Nanobody variants against a YCII-related domain-containing protein

The target was a YCII-related domain-containing protein from Micrococcaceae.

Target sequence: MTAGDDPFGTTRQGRPVKKFMVLYTSPKPAEEALAEASPEAAEAGMKMWMDWAAKAGDGIVDLGTPLGGTKVLDGSSIADAEATLGGYSIIQADDLDAAVALMKGHPHFMSGEGATIQIHETLDIPGM

Starting nanobody, numbered sequentially along the chain: EVQLVESGGGLVKPGGSLRLSCAASGFTDSDFLMAWFRQAPGKEREFVSAIYPDGGTIYADSVKGRFTISRDNAKNSLYLQMNSLRAEDTAVYYCAAIGRDPSGKLKIYWGQGTLVTVSS

Folding the sequences together gives this model.
Amino acid sequence: MTAGDDPFGTTRQGRPVKKFMVLYTSPKPAEEALAEASPEAAEAGMKMWMDWAAKAGDGIVDLGTPLGGTKVLDGSSIADAEATLGGYSIIQADDLDAAVALMKGHPHFMSGEGATIQIHETLDIPGM
Amino acid sequence: EVQLVESGGGLVKPGGSLRLSCAASGFTDSDFLMAWFRQAPGKEREFVSAIYPDGGTIYADSVKGRFTISRDNAKNSLYLQMNSLRAEDTAVYYCAAIGRDPSGKLKIYWGQGTLVTVSS
Repeated sequence: MTAGDDPFGTTRQGRPVKKFMVLYTSPKPAEEALAEASPEAAEAGMKMWMDWAAKAGDGIVDLGTPLGGTKVLDGSSIADAEATLGGYSIIQADDLDAAVALMKGHPHFMSGEGATIQIHETLDIPGM
Repeated sequence: EVQLVESGGGLVKPGGSLRLSCAASGFTDSDFLMAWFRQAPGKEREFVSAIYPDGGTIYADSVKGRFTISRDNAKNSLYLQMNSLRAEDTAVYYCAAIGRDPSGKLKIYWGQGTLVTVSS
């Protein structure tokens, strides 16, 4: 098995790390933000995300995608909902504090007023 | 399995040119973004340039106008033409690809790097 190279000089192999669901929130739905972005703004955003990805390195398990259309189901009804969850990623780190450190300075904070990042530790399924 | 292999690094004088290559293999489709990053000694890795599957390109401000990224689908290769090289361009240059793995996760794949030294 060829381990994924860590260009920062460490070989990543068999580490017991935790995974975290990262949720990007914003008052403006991602579909609207993407549709309204000028080519210049989209380029600047991509550059900032690429810079973050370089720094986060092998801490990124899944870069994720923007999130759009949202429905809420409660077992008896289905409703539309505001699409305030605008994207996700999956990251790995030794603990929650390390996961927070990976997300410091993330470009999502610069996407507009009210932008937030939630980091959720994944838990083992009991008995598994 | 995805593999990225860089080549073309070397020693060059200021004002000179180099062309980096990256051979990519193991992707199951063509929907991947390819990119160059670099890391100078003692510094964090930084973005250099990217090319989308549709051919759109992005450059870091520090290299815009001097570097040209390109892609040859027939050879499954990525290139970086570096002109007007400066001492501050000295770094290990890494090829990267962003694409989906068989499980559907959007992964970053990294090459091992090729050293570029710009020096008198």

All structures and binding changes described here were computed by a model that judged each variant's interface, and none was measured.

The first variant carried K105L in CDR3, where the binder's Lys105 lay against the target's Asp62 and close to the like charge of its Lys19. This variant was predicted to bind about as well as the starting design, which remained the parent. Leu105 kept the Asp62 contact without the repulsion. Elsewhere the binder's Ala50 met the target's Met50, while packing against the target's Ala54, Lys55 and Leu63 was reduced, so gains and losses may have cancelled.

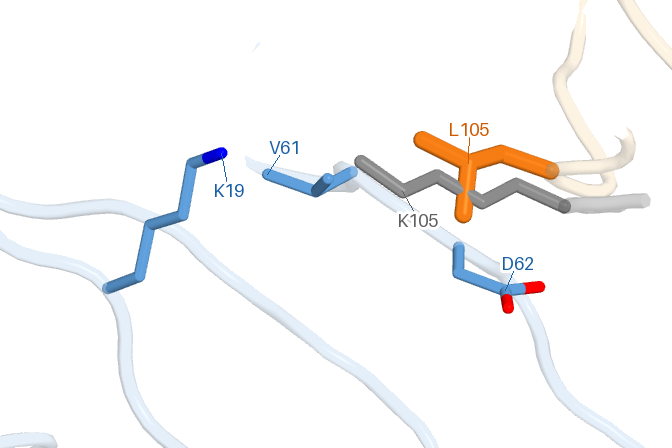
K105L is shown with the old side chain in gray, the new one in orange, and the target's Lys19, Val61 and Asp62 in blue. The close-ups each come from a single predicted structure, whose polar contacts are dashed; the description keeps to bonds found in a majority of the models.

The edit I108M changed a CDR3 isoleucine that rested on the target's Leu63. Introduced into the parent, it produced a gain in predicted binding, and this variant became the parent. Met108 lay against Ala53 in the target's helix, and the binder's Ala50 met the target's Met50, although the framework residues Glu44, Arg45 and Phe47 gave up contacts. The longer, unbranched side chain probably reached the helix more easily while keeping the site nonpolar.

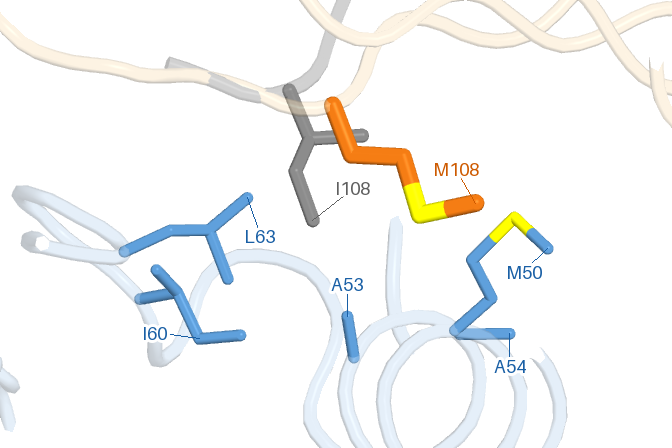
I108M is shown with the target's Met50, Ala53, Ala54, Ile60 and Leu63.

In CDR1, L33D replaced a leucine that only grazed the target's Met46 and Met50. Computed affinity following this edit turned out far lower. Asp33 kept just a faint contact with Met50. So small a change in contacts hardly explained the loss, but a carboxylate beside these methionines would probably shed water without finding a polar partner.

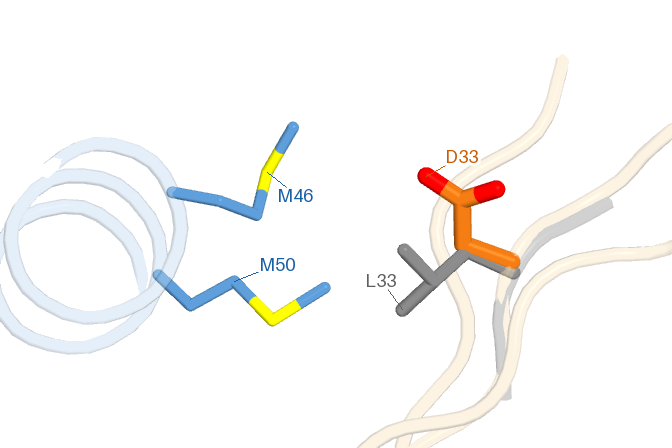
L33D is shown beside the target's Met46 and Met50.

M108V shortened the binder's Met108, which sat against the target's Ala53. With this edit, recognition of the target was expected to deteriorate. Val108 merely brushed the target's Leu63, and the binder's Ala50 and Ile98 lost their packing against the target's Met50 and Leu63, respectively. Valine was nonpolar but apparently too short to reach the helix, and the parent kept methionine.

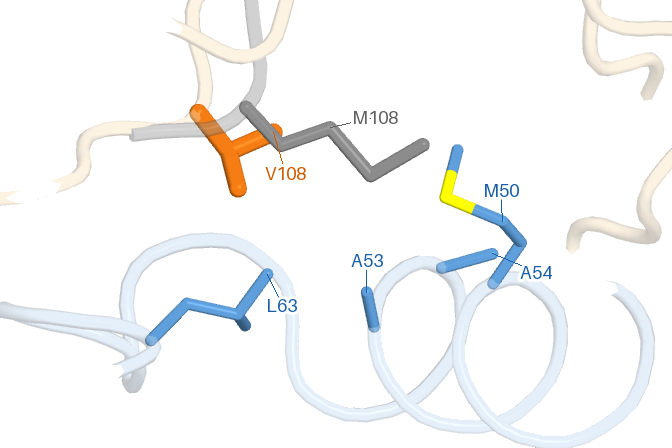
M108V is shown with the target's Met50, Ala53, Ala54 and Leu63.

K105L was then made in the parent carrying Met108, where Lys105 touched the target's Val61 and Asp62 and still lay near its Lys19. The variant was predicted to bind more avidly than the parent and took its place. Leu105 rested against Asp62, and relief of the charge repulsion was a plausible benefit. The same edit had been neutral earlier, so its value seemed to depend on its surroundings; this time no contacts were lost elsewhere.

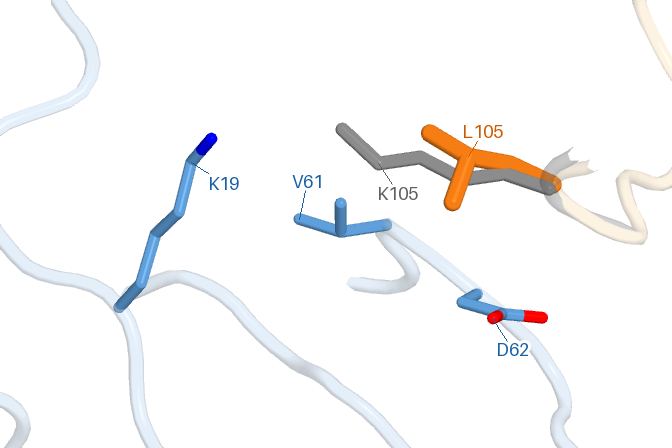
K105L is shown near the target's Lys19, Val61 and Asp62.

M108R put a positive charge where the binder's methionine met the target's Ala53. In the parent, now carrying I108M and K105L, it produced a large loss in modelled binding. The variant could not be placed on the target with confidence, so its contacts were unknown. Arginine had ample length, which suggested that its charged, bulky end suited this nonpolar spot poorly.

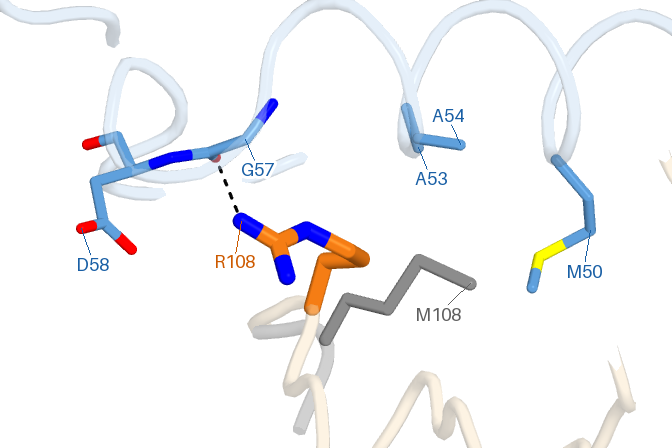
M108R is shown with the target's Met50, Ala53, Ala54, Gly57 and Asp58.

L106F altered a CDR3 leucine that leaned on the target's Leu63, paired with it backbone to backbone, and also made a backbone hydrogen bond to the target's Asp62. Predicted affinity after the edit was much lower. Phe106 retained the pairing and packing with Leu63, but the bond to Asp62 disappeared and the binder's Ile98 came away from Leu63. The rigid ring may have been too bulky for a close fit against this target loop.

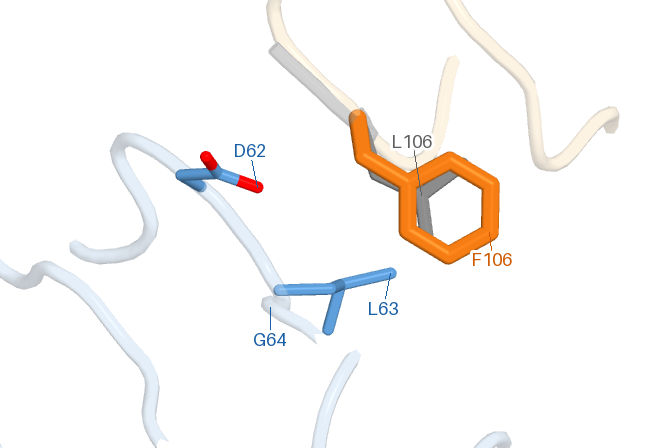
L106F is shown against the target's Asp62, Leu63 and Gly64.

L33I exchanged the binder's Leu33 for its isomer; in the current parent, this leucine sat against the target's Met46 and Met50. Recognition of the target was predicted to worsen with the exchange. Ile33 only skimmed Met50, and a new backbone hydrogen bond from the binder's Phe47 to the target's Asp51 did not compensate. Since hydrophobicity hardly changed, shape was the likely cause, as isoleucine branches closer to the backbone.

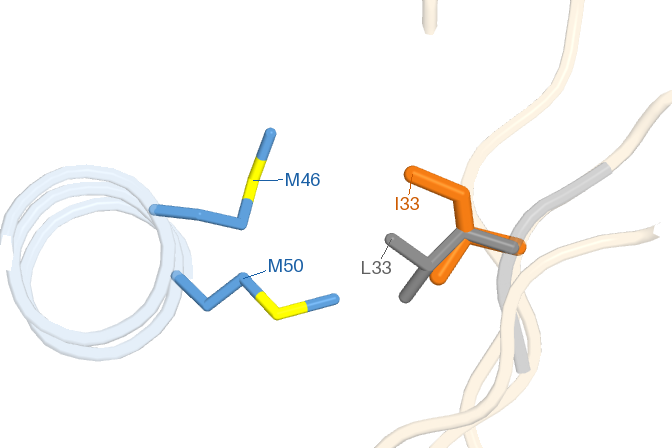
L33I is shown with the target's Met46 and Met50.

In CDR2, I58H replaced an isoleucine that lay across Glu43 and Met46 of the target's helix. The variant was expected to bind far less avidly than the parent. No reliable arrangement of the complex emerged, leaving no contacts to interpret. A flat, polar imidazole may have been a poor substitute for an aliphatic side chain against Met46.

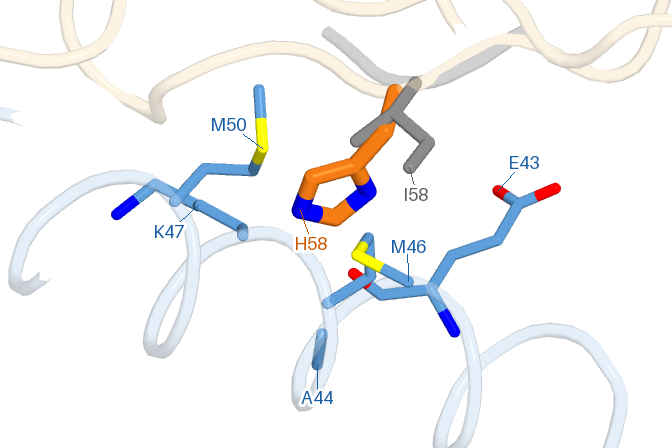
I58H is shown with the target's Glu43, Ala44, Met46, Lys47 and Met50.

M108Q swapped the binder's methionine on the target's Ala53 for an amide of similar length. Introduced into the parent, it caused a large drop in computed binding. Gln108 still touched Ala53 and formed hydrogen bonds to the target's backbone at Ala53 and Gly57, but the binder shifted on the target. Reach alone appeared insufficient, and the new bonds probably did not repay the cost of burying a polar group and moving the interface.

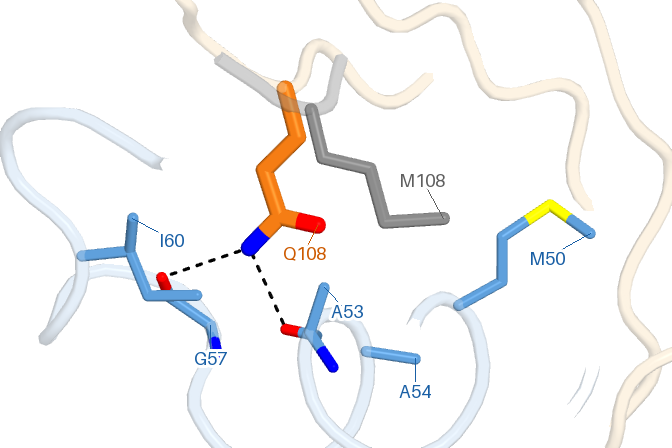
M108Q is shown with the target's Met50, Ala53, Ala54, Gly57 and Ile60.

A35S added a hydroxyl to a CDR1 alanine in marginal contact with the target's Met50. Predicted affinity turned out essentially unchanged, and the edit was not carried forward. Ser35 touched Met50 just as lightly, suggesting that either small side chain fitted here without contributing much.

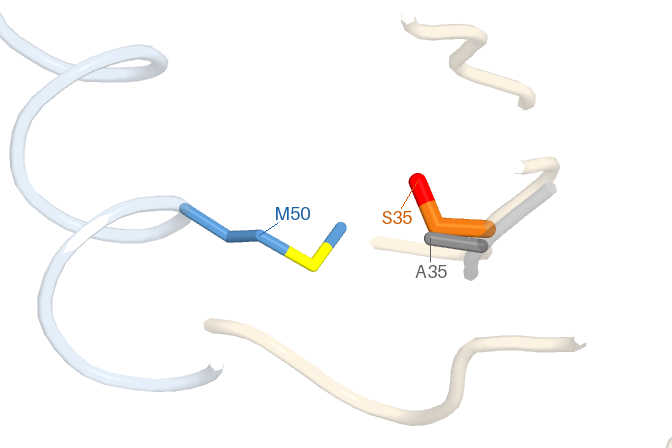
A35S is shown beside the target's Met50.

M108D placed a short acidic side chain where the binder's Met108 contacted the target's Ala53. With this edit, modelled recognition of the target deteriorated sharply. The prediction gave no trustworthy placement of the binder. Aspartate lacked both the reach and the nonpolar character that the other variants at this position suggested were useful.

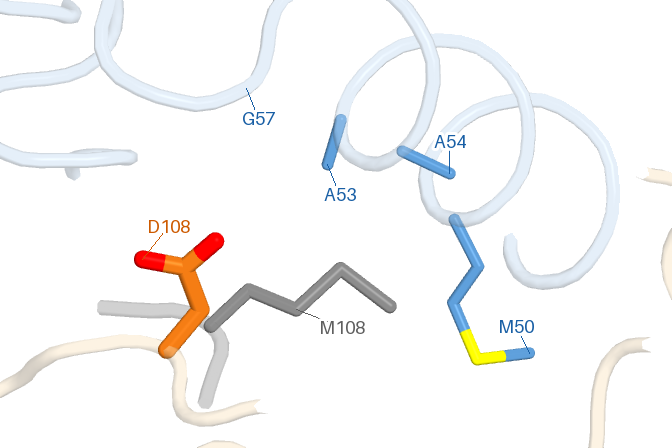
The M108D variant is laid onto the parent's pose, with the target's Met50, Ala53, Ala54 and Gly57.

L33Q introduced a neutral amide where the binder's Leu33 covered the target's Met46 and Met50. This variant was predicted to bind much less avidly than the parent. Gln33 stayed near both methionines but made only glancing contact. Alongside the aspartate and isoleucine variants, this implied that polarity was costly here even without a charge, and more costly than a change in branching.

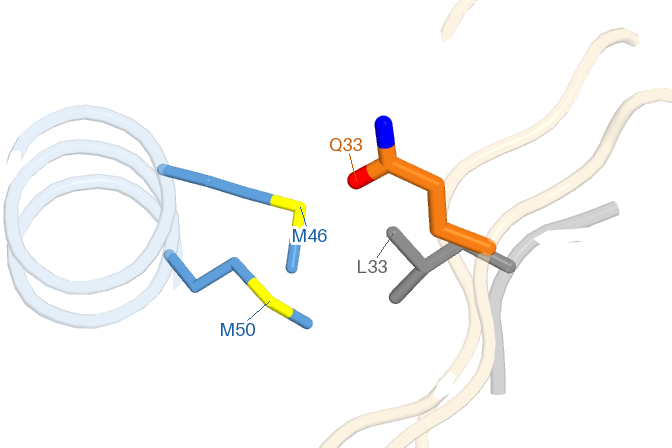
L33Q is shown next to the target's Met46 and Met50.

L106Y changed the binder's Leu106, which had backbone hydrogen bonds to the target's Asp62 and Leu63 and nestled against the latter. In the parent, it produced a large loss in predicted binding. Tyr106 preserved the hydrogen bonds but lay against the target's Thr65 instead of Leu63. Phenylalanine and tyrosine thus disturbed different contacts, and a likely common cause was that an aromatic ring could not fit as leucine did.

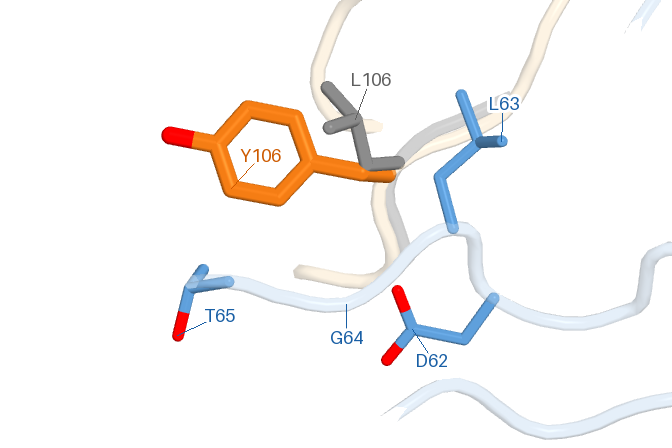
L106Y is shown with the target's Asp62, Leu63, Gly64 and Thr65.

K107M removed the charge from a CDR3 lysine that lightly touched the target's Val61 and Leu63. Computed affinity following the edit was lower, and the lysine stayed. Met107 only grazed the target's Ile60, Val61 and Leu63. The binder's Glu44 also lost its salt bridge to the target's Lys55, and its Ile98 came off the target's Met50. Methionine seemed to add too little packing to offset those losses.

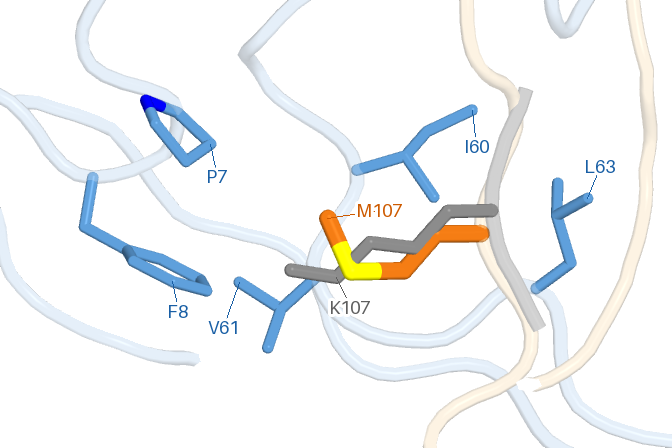
K107M is shown with the target's Pro7, Phe8, Ile60, Val61 and Leu63.

D29F replaced a CDR1 aspartate that had no consistent contact with the target. Recognition of the target was predicted to improve with this edit, and the variant became the parent. Phe29 made no lasting contact either. Elsewhere, the binder's Phe47 gained a backbone hydrogen bond to the target's Asp51, and its Lys107 bonded to the backbone of the target's Val61, while its Ile98 left the target's Leu63. An indirect effect on loop shape was possible, but contacts at the edited position did not explain the gain.

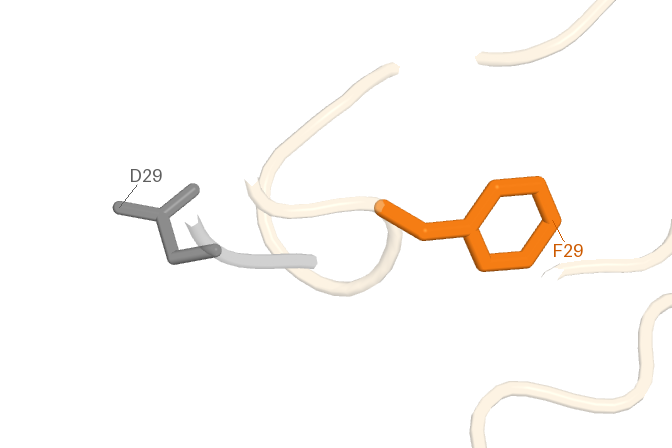
D29F is shown with the old binder laid onto the new pose and no target residue near enough to draw.

The best design overall combined I108M, K105L and D29F. It was predicted to bind far better than the starting design, and its interface was modelled with confidence.

Its sequence was: EVQLVESGGGLVKPGGSLRLSCAASGFTFSDFLMAWFRQAPGKEREFVSAIYPDGGTIYADSVKGRFTISRDNAKNSLYLQMNSLRAEDTAVYYCAAIGRDPSGLLKMYWGQGTLVTVSS

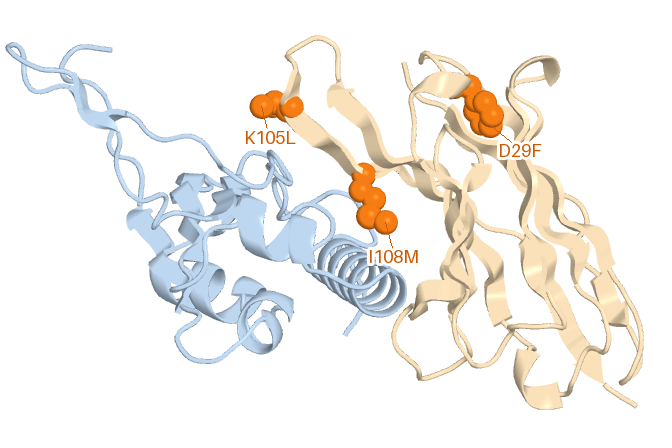
The whole final complex is shown with the target in pale blue, the binder in pale orange, and the side chains changed by D29F, K105L and I108M as orange spheres.

The predictions favored a largely nonpolar binder surface over the target's helical Met46, Met50, Ala53 and Ala54. The binder supplied it through Phe37, Phe47 and Trp110 in the framework, Ala50, Tyr52 and Ile58 in CDR2, and Ile98 and Met108 in CDR3, with Glu44 adding a salt bridge to the target's Lys55. Binder residues 105 to 107 held the target's loop from Val61 to Leu63 through packing and backbone hydrogen bonds.

Among the binder side chains compared, the predictions favored a long, flexible, nonpolar methionine at 108, leucine at 33 and 106, isoleucine at 58 and lysine at 107. They also favored leucine at 105 once Met108 was present, and phenylalanine at 29 for unclear reasons, while position 35 accepted alanine or serine. They argued against polar or charged groups at 33 and 108, branching near the backbone at those same positions, histidine at 58 and aromatic rings at 106.